Designing a nanobody against the sporulation protein YabP

A binding site built largely from beta strands poses a mixed chemical problem: backbone groups need hydrogen-bond partners, nonpolar side chains need cover, and nearby charges must be accommodated. This site on the sporulation protein YabP, from Eubacteriales, combined all three. Every structure and outcome described here came from a model's prediction, not from an experiment.

Target sequence: MPQDKLNQMISHHLILQNREKLSVSGVEDVENFDDREIVIVTSHGKLTVTGSGLHMGRLSLDEGELAIEGIVDTLEYSADHDRRGFLSRLFG

Starting nanobody: QVQLQESGGGLVQAGGSLRLSCVASGRTSSLDTMVWFRQAPGKERKFVAAIQPSGITYAESVKGRFTISRDNAKNTVHLQMNSLKPEDTAVYYCHSYDSGTRESYWGKGTQVTVSS

Predicted complex (target, then binder):
Amino acid sequence: MPQDKLNQMISHHLILQNREKLSVSGVEDVENFDDREIVIVTSHGKLTVTGSGLHMGRLSLDEGELAIEGIVDTLEYSADHDRRGFLSRLFG
Amino acid sequence: QVQLQESGGGLVQAGGSLRLSCVASGRTSSLDTMVWFRQAPGKERKFVAAIQPSGITYAESVKGRFTISRDNAKNTVHLQMNSLKPEDTAVYYCHSYDSGTRESYWGKGTQVTVSS
């Protein structure tokens, strides 16, 4: 049934090699792409990657994969608004 | 040392089509990846489509409606936009990365406006 898709979350992982290559899975979209900052929409939240000389390596949105190359300085997830129900259940 | 120039934007009725072009000039060696982004008023720039040696990738919102293609002899990338919707209204930017110099380049953008 179509509703079963809402309960299937694609796994998401990061592999950072030598701070020079970041492999990202669970990629749904790419926003704000620049040599200093890349914003990635993932199955588990919006990820901001900062650094220098950043550029897109291989991208396959069909497989949900993105490689980023350059010098990686920070990796930051923003709050996931769709997770509000989980926190309510935990405290309620 | 690289300049990117977009063209082909304009006003079009919903359901219509536009073809964007991005011409690269200057030192264009090692421009392996060519990307289209778009930015609606008040919103962040979002990925649209990319053409790389490894293949072609589309954002989910444009898949099946937009087609990216490349003419290496003319250093030009095209974006054929079909079945346009008002939500496609944005400034469309061409972007490239030069792997030799490790520099990124952006065009100045071309306005696409889709009316109902």
């Amino acid at each position: 049934m179509p509703q079963d898709k809402l309960n299937q979350m694609i796994s998401h992982h990061l592999i950072l090699q030598n701070r020079e290559k970041l492999s990202v899975s669970g990629v749904e979209d790419v926003e704000n792409f620049d040599d200093r900052e890349i914003v990635i929409v993932t199955s588990h939240g919006k990820l901001t990657v900062t650094g220098s000389g950043l550029h897109m390596g291989r991208l396959s949105l069909d497989e949900g994969e993105l490689a980023i190359e350059g010098i990686v300085d920070t990796l930051e997830y923003s709050a996931d608004h769709d997770r509000r129900g989980f926190l309510s259940r935990l405290f309620g | 040392q690289v300049q990117l120039q977009e063209s082909g934007g304009g006003l079009v009725q919903a359901g219509g089509s536009l073809r964007l072009s991005c011409v690269a000039s200057g030192r264009t060696s090692s421009l392996d990846t060519m990307v289209w982004f778009r930015q609606a008023p008040g919103k962040e720039r979002k990925f649209v489509a990319a053409i790389q040696p490894s293949g072609i990738t589309y954002a989910e919102s444009v898949k099946g409606r937009f087609t990216i293609s490349r003419d290496n002899a003319k250093n030009t990338v095209h974006l054929q936009m079909n079945s346009l919707k008002p939500e496609d209204t944005a400034v469309y930017y061409c972007h490239s990365y030069d792997s030799g110099t490790r520099e990124s380049y952006w065009g100045k953008g071309t306005q696409v406006t889709v009316s109902s």

Residues were numbered sequentially along each chain, without an antibody numbering scheme. Initially, the binder's framework residue Phe37 rested on target Phe33, and binder Phe47 covered target Val30, Leu59 and Leu61. Of the binder's three variable loops, CDR2 met the target backbone at Gly57 and Leu59, while CDR3 reached target Phe33 and His55. Each variant was made from, and compared with, the best design so far, called the parent.

1. Y58R+S104E came out behind in the prediction. Binder Tyr58 had only grazed target Leu61, as binder Ser104 had target Asp35. The variant could not be placed reliably, so its contacts were unknown. Repulsion between the new glutamate and target Asp35 was plausible, but could not be separated from the arginine's effect.

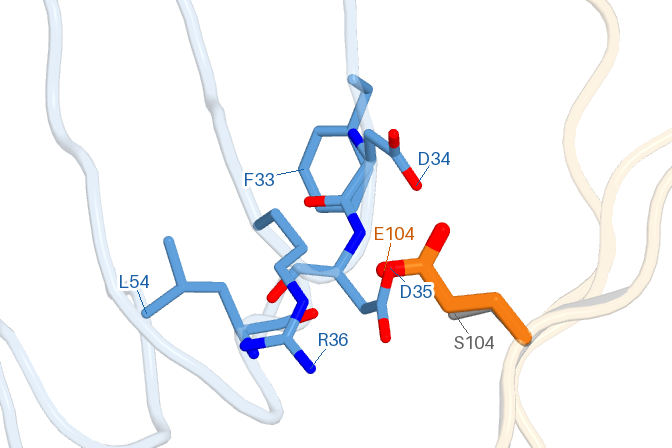
S104E overlaid on the parent's pose near target Asp34 and Asp35, with the old side chain gray, the new one orange and target residues blue. Dashes in these pictures mark polar contacts in a single prediction; some don't hold up in repeat predictions, and the text doesn't count them.

2. S54T+Y97F left predicted binding about unchanged, and the parent stayed. Binder Phe97 still lay against target His55 but lacked tyrosine's hydrogen bond to it, suggesting that the hydroxyl was dispensable. Binder Thr54 found no stable partner, and a backbone hydrogen bond between binder Arg45 and target Asn32 disappeared.

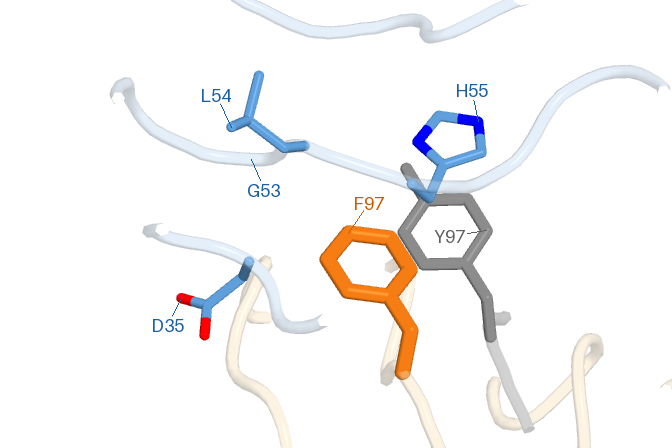
Y97F beside target Gly53, Leu54 and His55.

3. Q52M+T57F produced a predicted loss. Binder Gln52 had hydrogen-bonded to the backbone of target Gly57 and Leu59, and binder Thr57 to that of Leu59. Neither new side chain could donate such bonds, and phenylalanine added considerable bulk, but no dependable pose emerged to show which mattered.

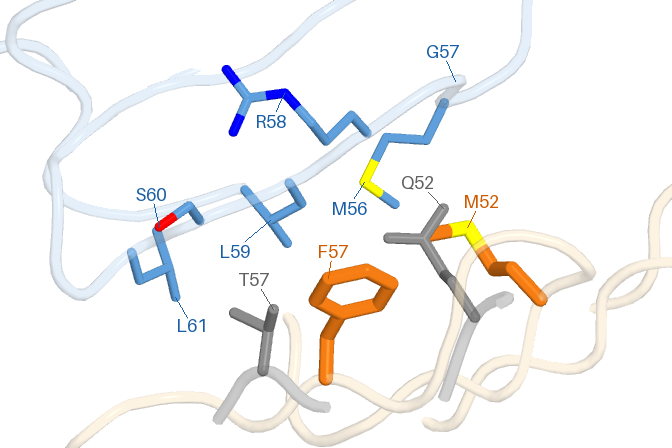
Q52M+T57F along target Met56 through Leu61.

4. With T33Y+T57I+Y58N+S104R, predicted binding was reduced. Of the replaced binder residues, only Thr57 had been well engaged, with target Leu59 and Leu61. Isoleucine kept its branching in a larger side chain without a hydroxyl. The model gave no trustworthy placement, leaving the cause open.

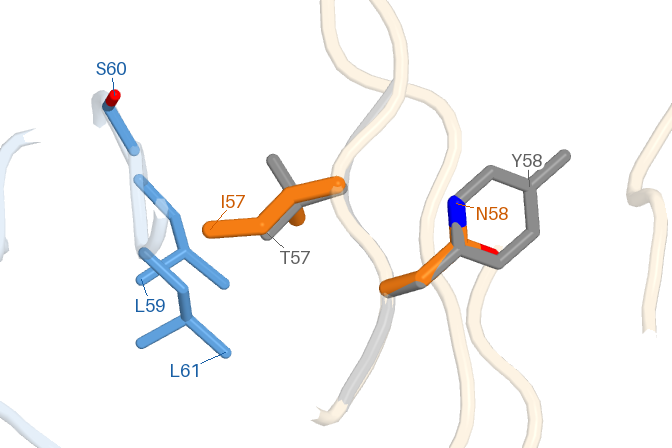
T57I+Y58N overlaid on the parent's pose near target Leu59, Ser60 and Leu61.

5. Q52N+Y97N fell behind the parent in the prediction. One mutation shortened the binder amide that had reached the target backbone, and the other removed the ring lying against target His55. Lost reach and lost surface were both reasonable explanations, although the variant's pose was too uncertain to check them.

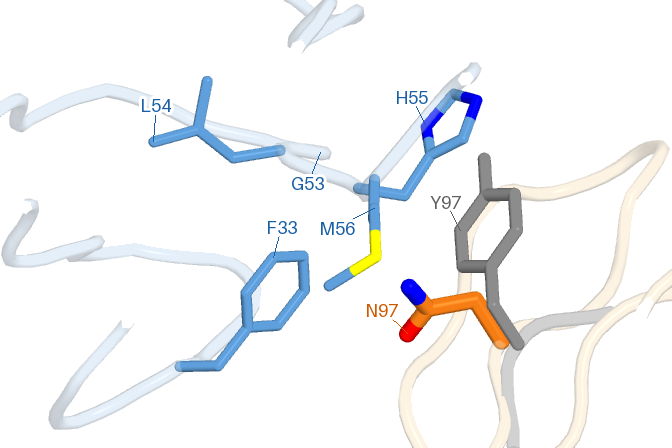
Y97N overlaid on the parent's pose near target Gly53 through Met56.

6. Q52W+A59P gave a predicted loss. A bulky indole replaced the backbone-binding amide of binder Gln52, while proline replaced an alanine that had brushed target Asp29 and Leu61. Crowding or a constrained binder backbone might have contributed, but no reliable complex was obtained.

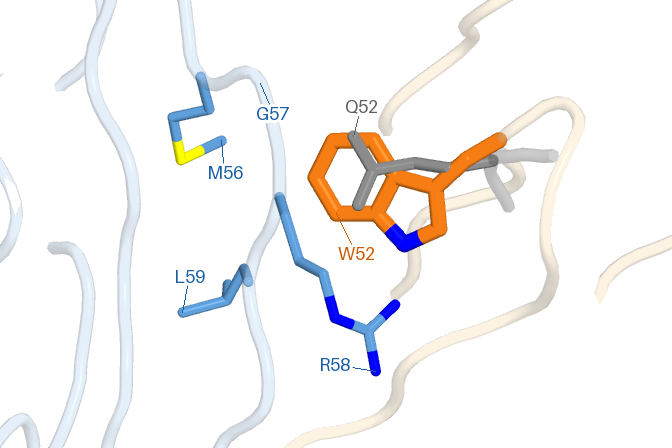
Q52W beside target Met56 through Leu59.

7. Q52I+Y97W came out ahead in the prediction and became the parent. Binder Ile52 traded hydrogen bonds for packing against target Met56, Arg58 and Leu59, while binder Trp97 spread across target Gly53 and His55. Binder His95 and Ser104 gained hydrogen bonds to the target backbone at Phe33 and Asp35, respectively, although binder Arg45 lost its bond to target Asn32. Broader nonpolar contact probably helped, but neither mutation could be credited alone.

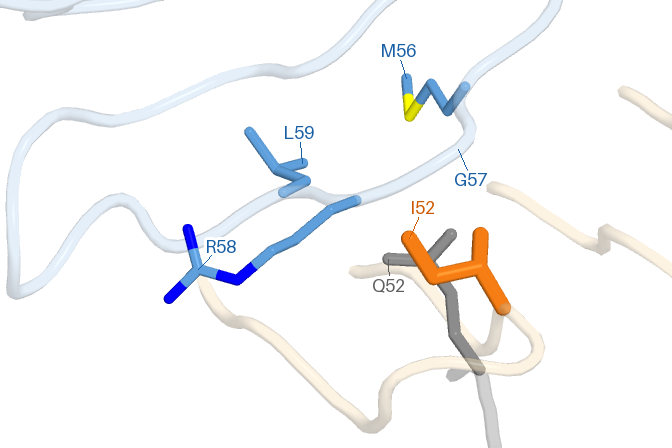
Q52I beside target Met56, Arg58 and Leu59.

8. T33R+S54T+T57S+R102K improved predicted binding and was carried forward. In CDR1, binder Arg33 lay along target His55 and hydrogen-bonded to the backbone of Met56, which threonine had hardly reached. Binder Thr54 bonded to the backbone of target Gly57. These additions seemed to outweigh the reduced contact at binder position 57, where serine kept only the packing against target Leu59. Binder Lys102 stayed peripheral.

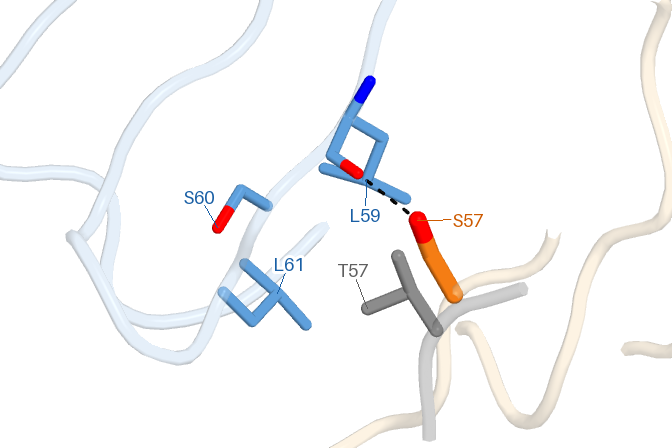
T57S beside target Leu59, Ser60 and Leu61.

9. I52R+S57A+W97S+S104G caused a large predicted loss. In the parent, binder Ser104 had nestled against target Asp34 and Asp35, hydrogen-bonding to both. The variant removed that side chain and the ring of binder Trp97, and put a charge where binder Ile52 had met target Met56. Any of these could have hurt, and the model found no convincing pose.

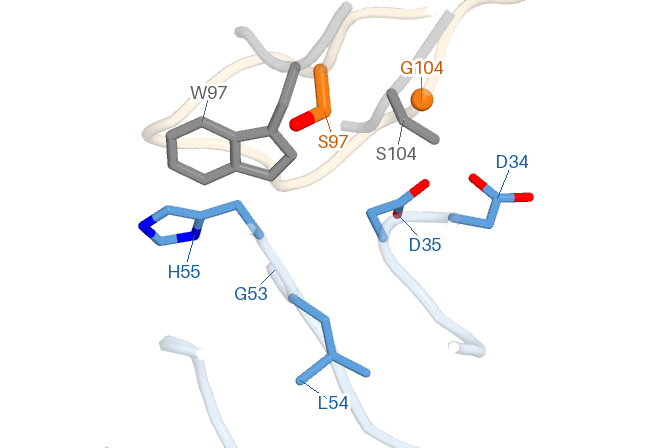
W97S+S104G overlaid on the parent's pose near target Asp34, Asp35, Gly53 and His55.

10. R33Q+Y58F brought a predicted gain and became the parent. Binder Gln33 preserved the contact with target His55 and the hydrogen bond to the Met56 backbone, and added packing against Met56. Binder Phe58, like tyrosine, only skimmed target Leu61. The contacts pointed toward a better fit for the shorter, neutral glutamine, though it was not tested alone.

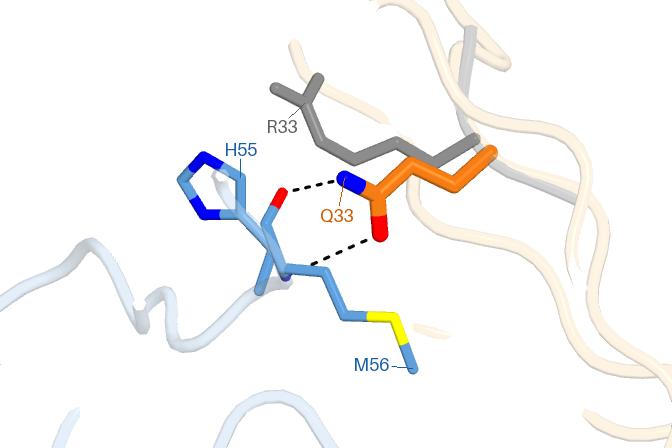
R33Q beside target His55 and Met56.

11. I52V+T54S+E103K+S104D came out far behind in the prediction. Binder Asp104 still touched target Asp34 and Asp35, but lost serine's hydrogen bonds to their side chains and brought a negative charge close to Asp35. Binder Ser54 lost the bond to target Gly57, and binder Val52 and Lys103 made no lasting contact. Repulsion and a looser CDR2 were both likely contributors.

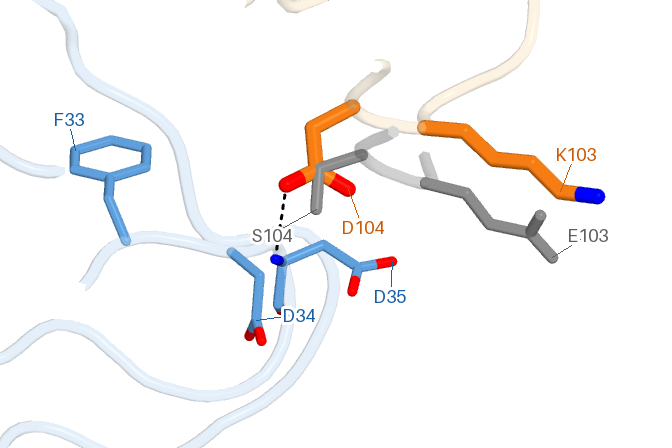
E103K+S104D near target Phe33, Asp34 and Asp35.

12. Q33R+E103A sharply reduced predicted binding. Binder Gln33 had engaged target His55 and Met56, whereas binder Glu103 had scarcely met target Asp35, and the variant had no reliable pose. Because arginine had been accommodated at binder position 33 in variant 8, the contacts did not explain so large a loss.

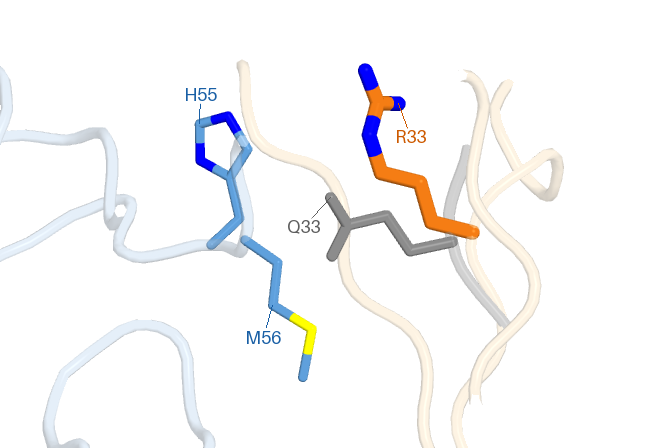
Q33R overlaid on the parent's pose near target His55 and Met56.

13. V35L+A59R yielded a predicted gain, and both mutations were kept. Binder Arg59 formed a salt bridge with target Asp29, an interaction unavailable to alanine. Binder Leu35 rested on target Met56 as valine had, while binder Phe47 lost contact with that methionine. The new charge pair was the most visible explanation, but the larger leucine could also have contributed.

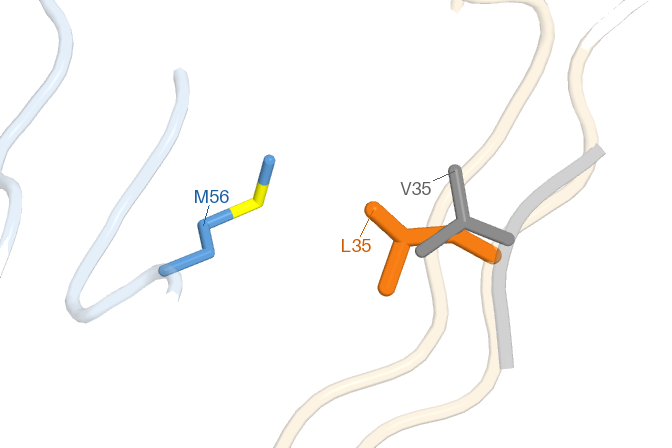
V35L beside target Met56.

14. For S57K+F58L, the result was a predicted loss. In this parent, binder Ser57 both touched target Leu59 and hydrogen-bonded to its backbone. The longer lysine reached instead to the backbone of target Asp62 and Glu65, and binder Leu58 had no steady partner. Binder Phe47 also left target Leu59, and binder Lys46 lost its salt bridge to target Glu31. The new contacts apparently did not compensate.

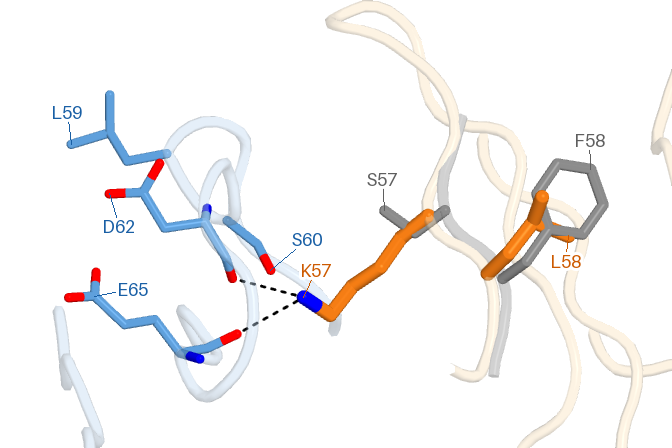
S57K+F58L near target Leu59, Ser60, Asp62 and Glu65.

15. Q33E+S104G finished behind the parent in the prediction. Binder Glu33 stayed against target His55 but lost both packing and hydrogen bonding with Met56, consistent with a carboxylate's inability to donate to a backbone carbonyl. Binder Gly104 retained only a hydrogen bond from its own backbone to target Asp35. Either change might have accounted for the decline.

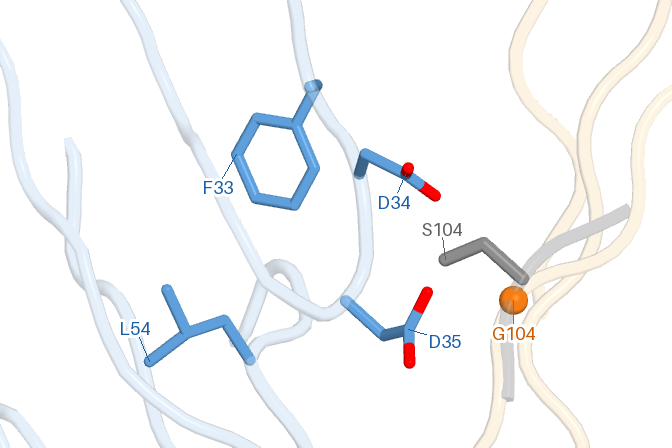
S104G beside target Phe33, Asp34 and Asp35.

16. I52L+S57A came out about level in the prediction and was not adopted. Binder Leu52 touched target Arg58 as well as Met56. Binder Ala57 stayed against target Leu59 without serine's hydrogen bond, and binder Gln33 lost its packing. Either both mutations were tolerated or their effects offset each other.

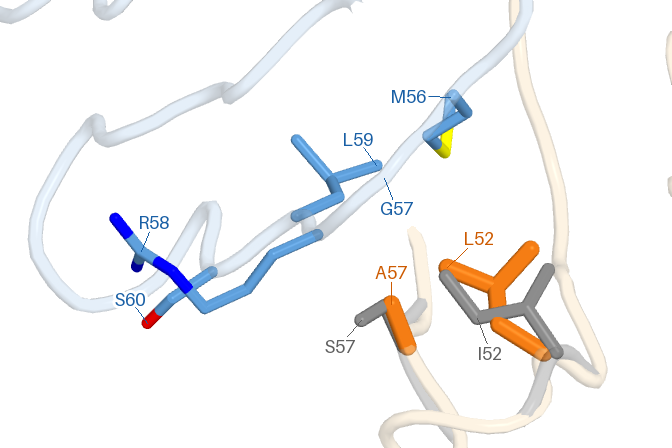
I52L+S57A along target Met56 through Ser60.

17. With S57Y+H95F+W97V+S104R, predicted binding was greatly reduced. The variant put large side chains in place of two closely engaged binder serines, removed the group by which binder His95 had bonded to the backbone of target Phe33, and took the indole away from target His55. Without a credible pose, these possible causes could not be ranked.

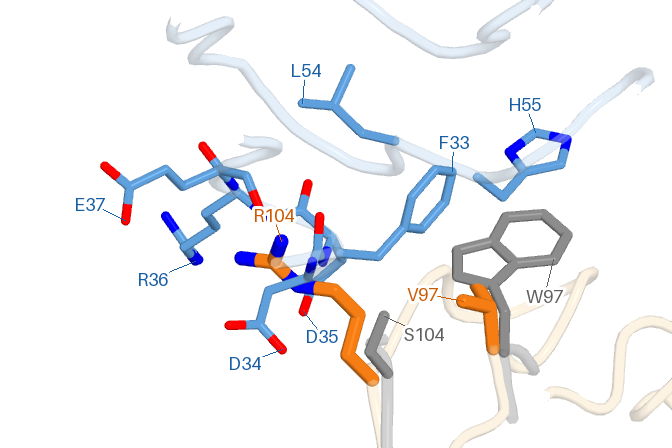
W97V+S104R overlaid on the parent's pose near target Asp34, Asp35 and His55.

18. I52L+T54D+F58R+W97V led to a large predicted loss. Binder Val97 reached target His55 but no longer Gly53, and binder Asp54 lost the hydrogen bond to the backbone of target Gly57. Binder Leu52 packed broadly, while binder Arg58 merely brushed target Leu61. The lost ring and hydrogen-bond donor therefore seemed the likelier causes.

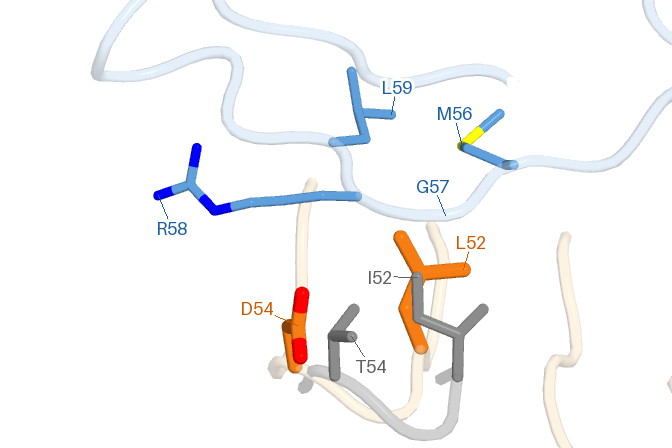
I52L+T54D beside target Met56 through Leu59.

The best design overall was variant 13, which came out far ahead of the start in the prediction and had a confidently modelled interface. It carried T33Q+V35L+Q52I+S54T+T57S+Y58F+A59R+Y97W+R102K.

Final sequence: QVQLQESGGGLVQAGGSLRLSCVASGRTSSLDQMLWFRQAPGKERKFVAAIIPTGISFRESVKGRFTISRDNAKNTVHLQMNSLKPEDTAVYYCHSWDSGTKESYWGKGTQVTVSS

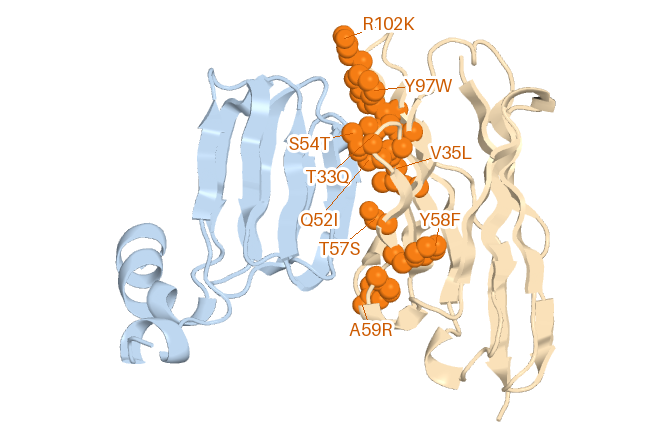
The whole final complex, with the target pale blue, the binder pale orange and side chains that differ from the start as orange spheres.

Because mutations always came in groups, the preferences at single positions remained inferences. The predictions favored nonpolar cover for the target's strands: binder Leu35 and Ile52 on target Met56, with leucine apparently acceptable at 52, and a broad aromatic ring, binder Trp97, over target Gly53 and His55. Binder Phe37 and Phe47, never varied, together covered target Val30, Phe33, Leu59 and Leu61.

Around that core, the predictions favored hydrogen-bond donors facing the target backbone: binder Gln33, Thr54, Ser57, His95 and Ser104. Positive side chains suited the acidic rim, with binder Lys46 pairing with target Asp29 and Glu31, binder Arg59 with target Asp29, and binder Lys63 with target Asp62. The binder changes to avoid, judging by the predicted losses, were small nonaromatic residues at 97, large residues at 57, carboxylates at 33 or 54, and either charge or glycine in place of the small, neutral hydroxyl side chain at 104.